Scientist: What surface does this minibinder cover on its target, the DUF2794 domain-containing protein from Hyphomicrobiales incertae sedis?

The target sequence is: MTNLYRLADQRARRRIVSFDRRELSRLLNLYSMRVASGEWRDYAIDFRPGMAIFSIFRHTAEQPLFAIAKVPGTSGGGYMVYNGPRKLAHGDSLEDVLRVFDRKLRLLLS

The starting binder, 91 residues long, is: QYVNVVLYVPGSGENLVLGPLRPAPDEFLEDFKRAVEEDARRKGYEAEVEVDRERRVVRIRLRDRDGKERRLEVRVLVSENRARIQLLSAQ

In silico complex, binder last:
Amino acid sequence: MTNLYRLADQRARRRIVSFDRRELSRLLNLYSMRVASGEWRDYAIDFRPGMAIFSIFRHTAEQPLFAIAKVPGTSGGGYMVYNGPRKLAHGDSLEDVLRVFDRKLRLLLS
Amino acid sequence: QYVNVVLYVPGSGENLVLGPLRPAPDEFLEDFKRAVEEDARRKGYEAEVEVDRERRVVRIRLRDRDGKERRLEVRVLVSENRARIQLLSAQ
């Protein structure tokens, strides 16, 4: 059954989603630790209707190594972390999903 | 439409928070420069910011209240819905 509320929301899409100042600071703090180690180099911020994406790059490349997405209203929580097509974390708290970047994650991805 | 951008200065333990900024490609670098100068000044730093429009590179020198200087060179690429910050060097 078509969700009329979601259809109307999509058609009235005028709200750009972006990371707020606090969220960006948290993302950058994580980024800076990895830049110092040489693991990460660039980042990009996408701000579009319905979602925002913080992308992390190992080097100057077209495809990111990781992506952190903010998608308000998503079932299971509005924050997600991806490594390419692989979803590494999903939840209601940015802080919680970013925990996937602790030192143990390196062993799982290598 | 407006976006916030954060610029980390490696080795300082601090972030500059730039925004809200209009993601207009022709104007973004000058707005970026002004935002760096303003946020740095608010935090008690002296800032010198140079923009190379042809290369889309921004060079930033920050001097904290202890006299310690940090230098950062980034390339800033902007389109309608995206800002990409490429770290070229940091000191």

Colleague: It covers an exposed strand edge and the helix beside it. The binder's sixth strand and the loop before it pair with the backbone of target Tyr43, Ile45 and Phe47, while its first two strands meet the helix carrying target Arg21, Leu24 and Leu28. All structures and binding outcomes here come from a model, not from measurement.

Scientist: Each step is compared with the best design so far, the reference. What does P20W do in the binder's second strand?

Colleague: Predicted binding is reduced. Pro20 only grazes target Arg21, and with tryptophan the binder cannot be placed reliably. Proline may support the local backbone shape, or the large ring may not fit.

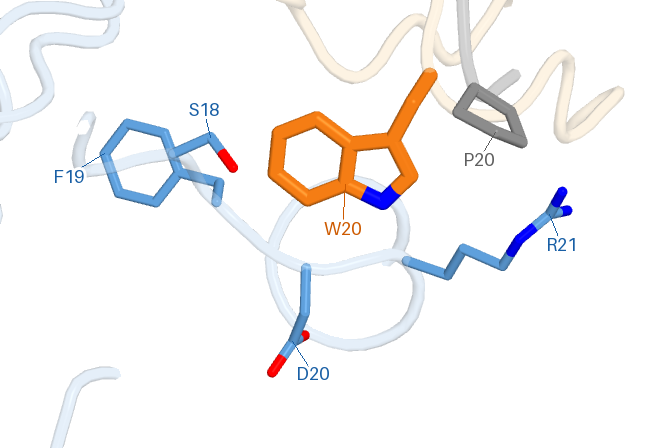
P20W overlaid on the earlier pose, with the old side chain gray, the new one orange, and target Ser18 to Arg21 blue. In every panel, a dashed line is a polar contact in that particular model; the discussion ignores those that don't recur across predictions.

Scientist: What about V3W in the first strand, with N81K in a loop?

Colleague: The pair is computed to be unfavorable. Binder Val3 rests against target Phe47, and binder Asn81 hydrogen-bonds to that residue's backbone. The variant has no dependable pose, and neither substitution can be blamed alone.

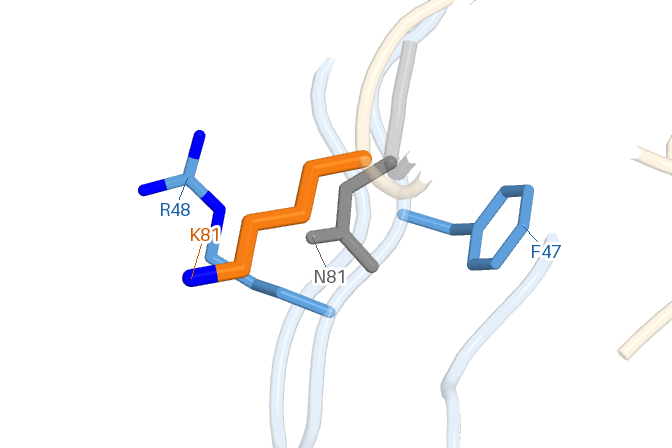
N81K beside target Phe47 and Arg48.

Scientist: And V17D, in the second strand?

Colleague: Predicted binding is greatly improved, and this becomes the reference. Valine simply lies against target Arg21, whereas aspartate forms a salt bridge with it, so complementary charge probably explains the gain. Elsewhere, binder Tyr8 gains a backbone hydrogen bond to target Tyr43, and binder Leu87 loses one to target Asp42.

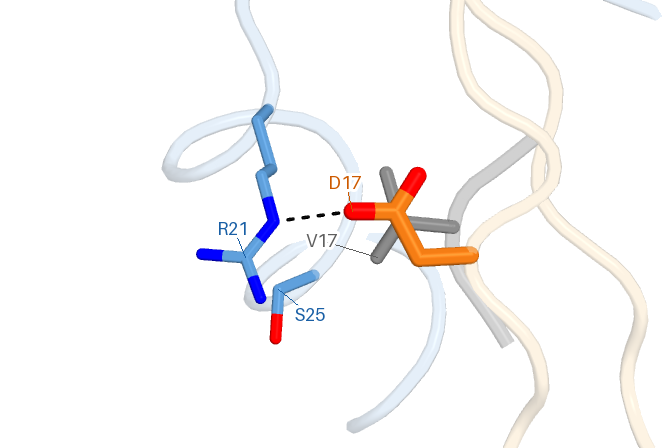
V17D with target Arg21 and Ser25.

Scientist: How does R84F fare in the sixth strand?

Colleague: It is about level by the score, so the reference stays. Arginine makes a salt bridge with target Asp42 and a hydrogen bond to the Ala61 backbone. Phenylalanine gives up both but lies against Asp42, Ala44 and Phe57, which may compensate.

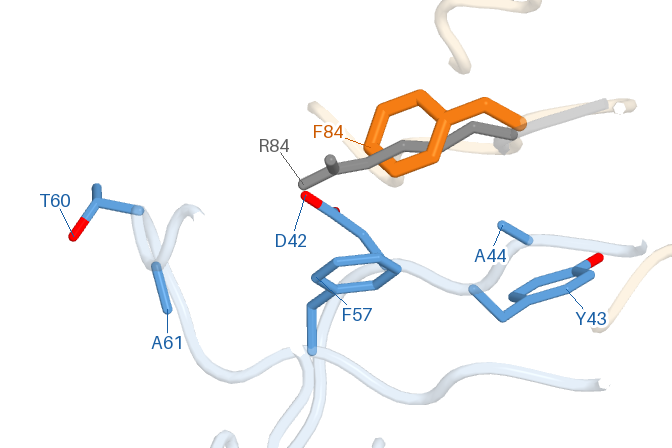
R84F among target Asp42, Ala44, Phe57 and Ala61.

Scientist: What happens with the loop substitution E80Y?

Colleague: Predicted binding is essentially unchanged, and it is not kept. Glutamate hardly reaches target Phe47, and tyrosine finds no lasting partner.

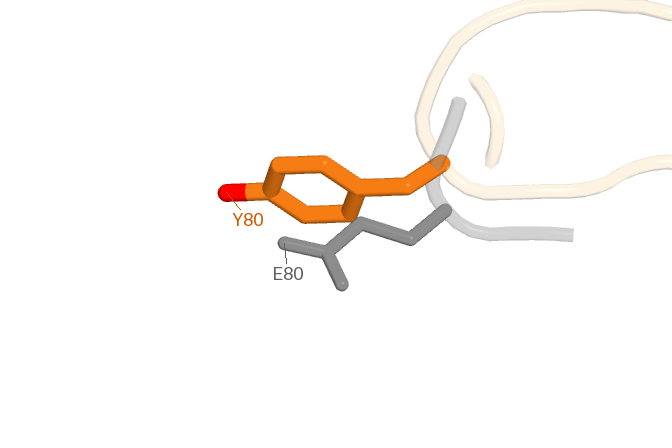
E80Y, with the old binder overlaid on the new pose and no target residue close enough to draw.

Scientist: And N15F, in another loop?

Colleague: That is computed to be roughly neutral, so Asn15 stays. Asparagine touches target Leu28, while phenylalanine also reaches Arg21 and Leu24. Covering more of the helix brings no evident benefit here.

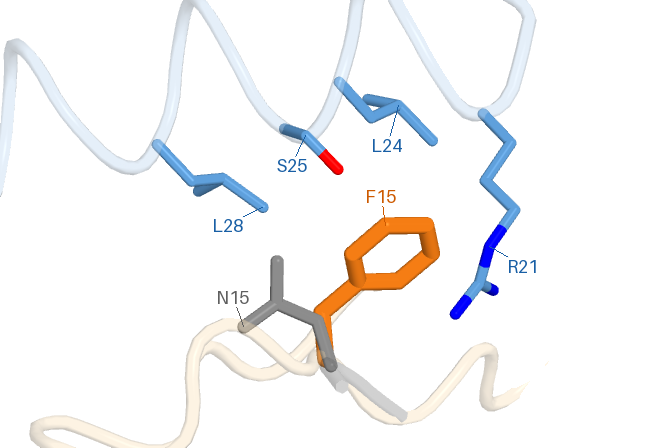
N15F near target Arg21, Leu24 and Leu28, with the old binder overlaid on the new pose.

Scientist: What if N81H is combined with I85Q in the sixth strand?

Colleague: That variant is expected to be a much weaker binder. In the reference, Asn81 and Ile85 pair with the backbone of target Phe47 and Tyr43, respectively, and isoleucine also leans on that tyrosine. Polar glutamine may suit this spot poorly, but the new pose is uncertain and the two effects cannot be separated.

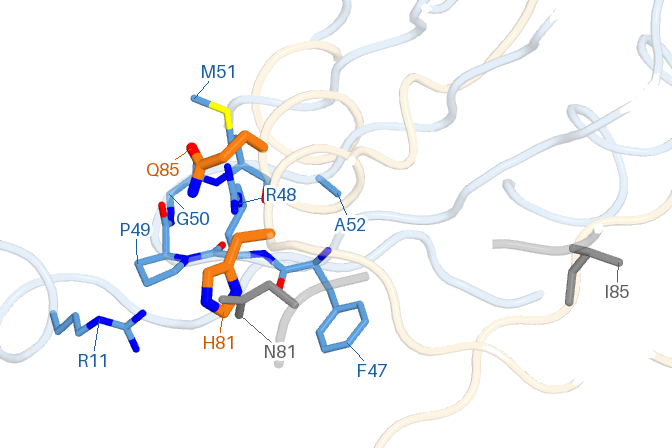
The N81H, I85Q variant overlaid on the earlier pose, near target Phe47, Arg48 and Pro49.

Scientist: How about R82P and I85L, both in that strand?

Colleague: They are far inferior by the score. Proline keeps arginine's contact with target Ala44 but loses the salt bridge to Asp46, while leucine retains isoleucine's contacts with target Tyr43. The binder shifts, and its Tyr8 loses the hydrogen bond to Tyr43. Proline could distort the strand, though leucine may contribute too.

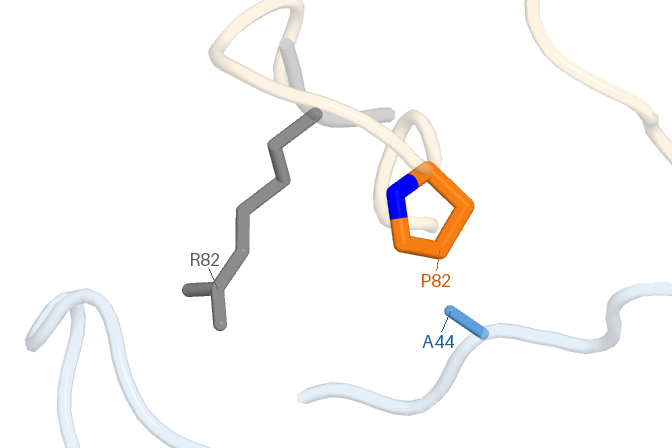
R82P beside target Ala44, with the old binder overlaid on the new pose.

Scientist: What does Q1E do at the binder's amino terminus?

Colleague: It leaves predicted binding about the same and is not adopted. Glutamine only brushes target Ile16, and glutamate holds no steady contact, so the new charge appears to go unused.

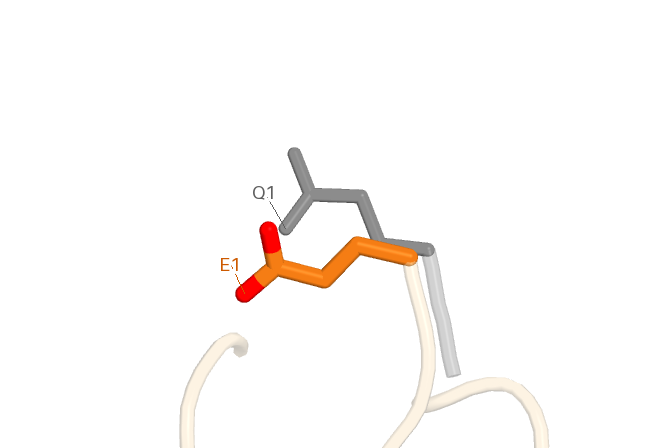
Q1E, with the old binder overlaid on the new pose and no target residue within drawing range.

Scientist: And L7W in the first strand, together with R84I?

Colleague: This step is computed to be strongly unfavorable. Binder Leu7 has only marginal contact with target Leu28 and Tyr43, and isoleucine cannot reproduce arginine's salt bridge to target Asp42. R84F tolerates losing that bridge, so this alone is an unlikely cause. Without a trustworthy pose, the reason stays open.

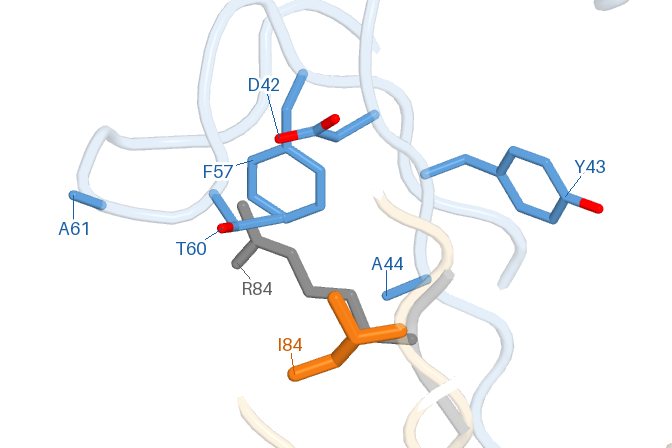
R84I with target Asp42, Ala44 and Phe57.

Scientist: How does V3T compare?

Colleague: Predicted binding is sharply reduced. Both side chains sit against target Phe47, so the contacts do not explain it. Threonine resembles valine in shape but swaps a methyl for a hydroxyl, which may be costly to bury beside an aromatic ring.

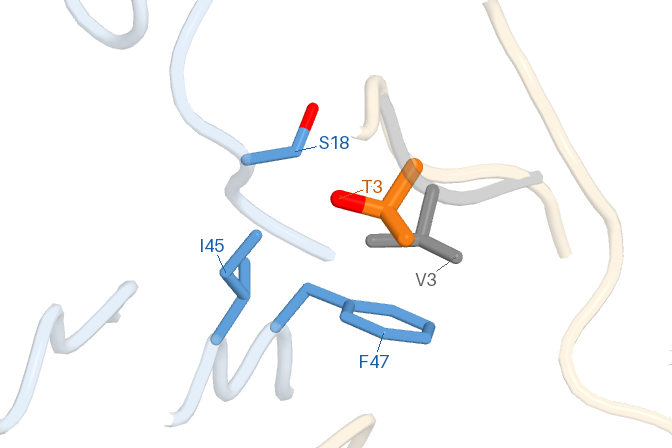
V3T near target Ser18, Ile45 and Phe47.

Scientist: What about L87F, in the sixth strand?

Colleague: A weaker binder is expected, so it is dropped. Leucine lightly touches target Arg41 and Asp42, whereas phenylalanine settles against Tyr43. The ring might disturb a tyrosine that the binder already engages.

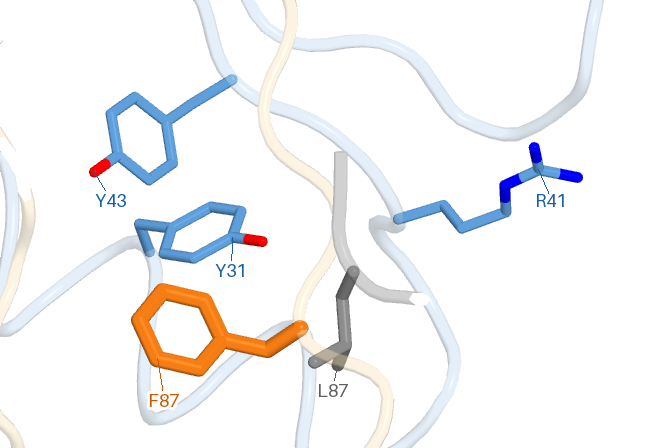
L87F with target Tyr31, Arg41 and Tyr43.

Scientist: And V6M, in the first strand?

Colleague: It is computed to be favorable and joins V17D in the reference. Methionine keeps valine's contacts with target Leu24 and Leu28 and the backbone hydrogen bond to Tyr43, and extends to Arg21 and Ser25. The longer, flexible side chain probably fills the space along the helix more fully.

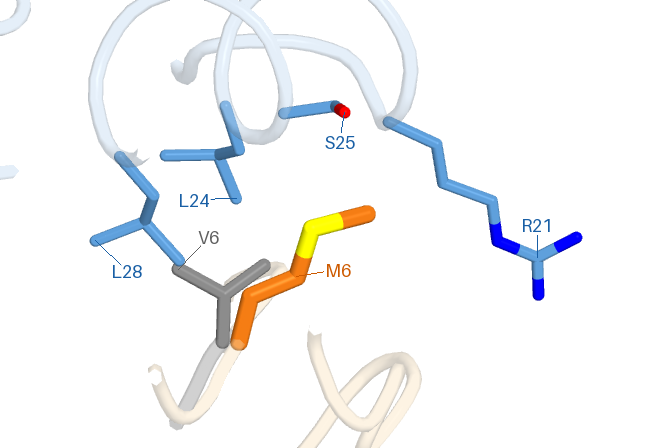
V6M against target Arg21, Leu24, Ser25 and Leu28.

Scientist: On that background, what comes of V5I in the first strand plus R84F?

Colleague: Predicted binding is practically unchanged, and neither is carried forward. Like valine, isoleucine scarcely meets target Leu24 and Ile45. Phenylalanine again preserves the packing on target Asp42, Ala44 and Phe57 while giving up arginine's polar bonds.

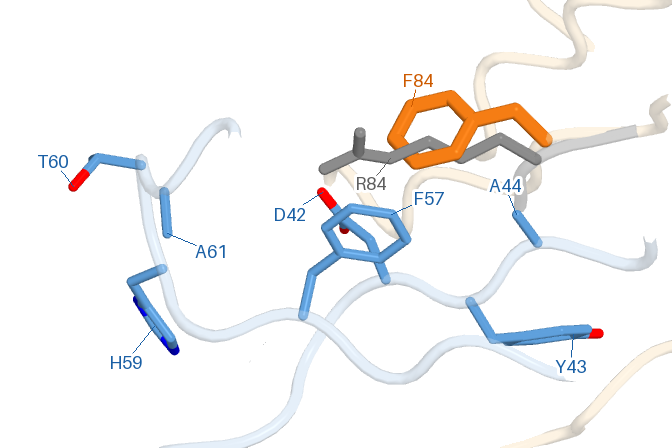
R84F beside target Asp42, Ala44, Phe57 and His59.

Scientist: What does I85W do?

Colleague: The result is markedly inferior by the score. Tryptophan keeps isoleucine's backbone pairing and packing with target Tyr43 and adds contact with Ile45, so lost contacts are not the explanation. Its bulk may strain the fit where the strands meet.

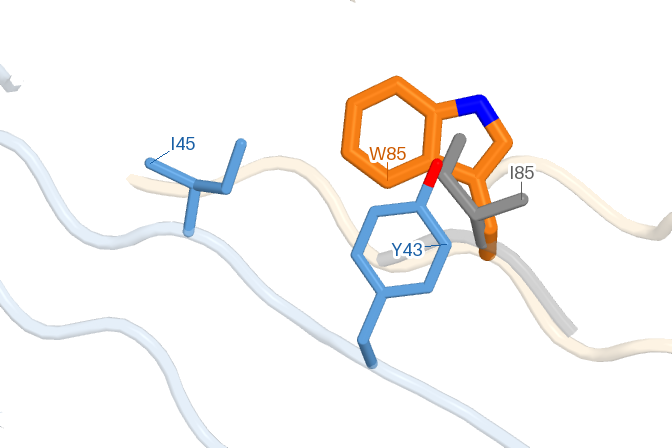
I85W with target Tyr43 and Ile45.

Scientist: And R84Y together with L87P?

Colleague: Predicted binding is improved, and both enter the reference. Tyrosine covers target Asp42, Ala44 and Phe57 as arginine does, trading the salt bridge for a hydrogen bond to Asp42 and losing the bond to Ala61. Proline retains leucine's backbone hydrogen bond to target Arg41 and nestles against Arg41 and Asp42. Binder Gln86 also switches its hydrogen bond from target Asp42 to Thr60. Either substitution, or both, could be responsible.

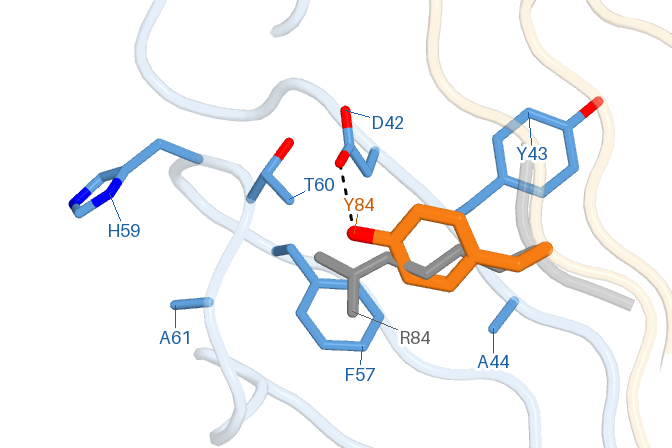
R84Y among target Asp42, Ala44, Phe57 and Thr60.

Scientist: How does E80D fare in the loop?

Colleague: It is computed to make little difference, so Glu80 remains. The shorter acid loses a faint touch on target Phe47. As with E80Y, this position seems peripheral.

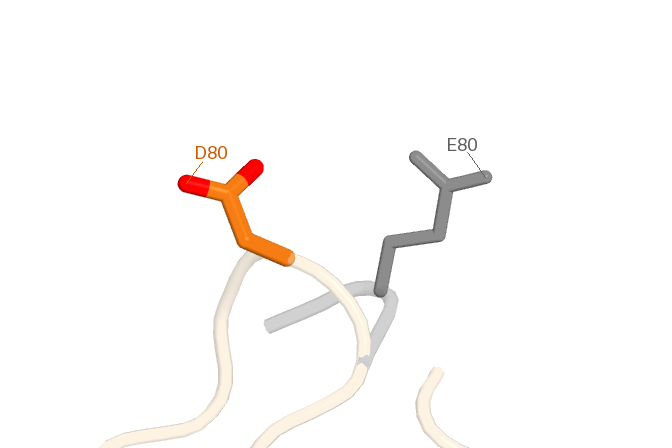
E80D, with no target residue near enough to show.

Scientist: What about L7G, in the first strand?

Colleague: It is expected to give a far weaker binder and is not kept. Leucine only skims target Leu28 and Tyr43, yet with glycine the binder adopts a different pose, where that residue just reaches target Pro64. Leucine may support the binder's own fold, which a flexible glycine could loosen.

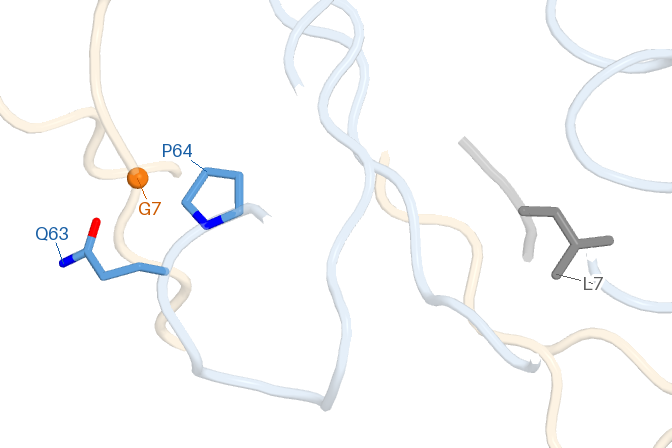
L7G near target Gln63 and Pro64, with the old binder overlaid on the new pose.

Scientist: Which design is best overall?

Colleague: The one carrying V6M, V17D, R84Y and L87P. It is far superior to the start by the score, and its interface is predicted with confidence.

Its sequence is: QYVNVMLYVPGSGENLDLGPLRPAPDEFLEDFKRAVEEDARRKGYEAEVEVDRERRVVRIRLRDRDGKERRLEVRVLVSENRAYIQPLSAQ

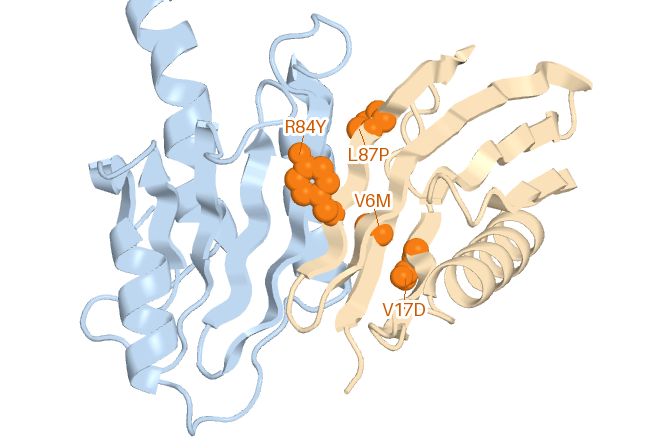
The final complex, with the target pale blue, the binder pale orange, and side chains that differ from the start as orange spheres.

Scientist: So what does this target want from a binder?

Colleague: The predictions favor backbone pairing from binder Asn81, Ala83 and Ile85 to target Phe47, Ile45 and Tyr43. Along the helix, they favor an acid at binder position 17 facing target Arg21, and a flexible hydrophobic side chain at position 6 against target Leu24 and Leu28. Around target Asp42, they favor binder Tyr84 and Pro87 as a pair.

They also favor keeping the binder's small, nonpolar Val3, along with Leu7, Pro20 and Ile85, and possibly Arg82 for its salt bridge to target Asp46. They argue against a polar group at binder position 3, glycine at 7, tryptophan at 20 or 85, and phenylalanine at 87. The substitutions at loop positions 1, 15 and 80 matter little, and extra contacts alone do not ensure better predicted binding.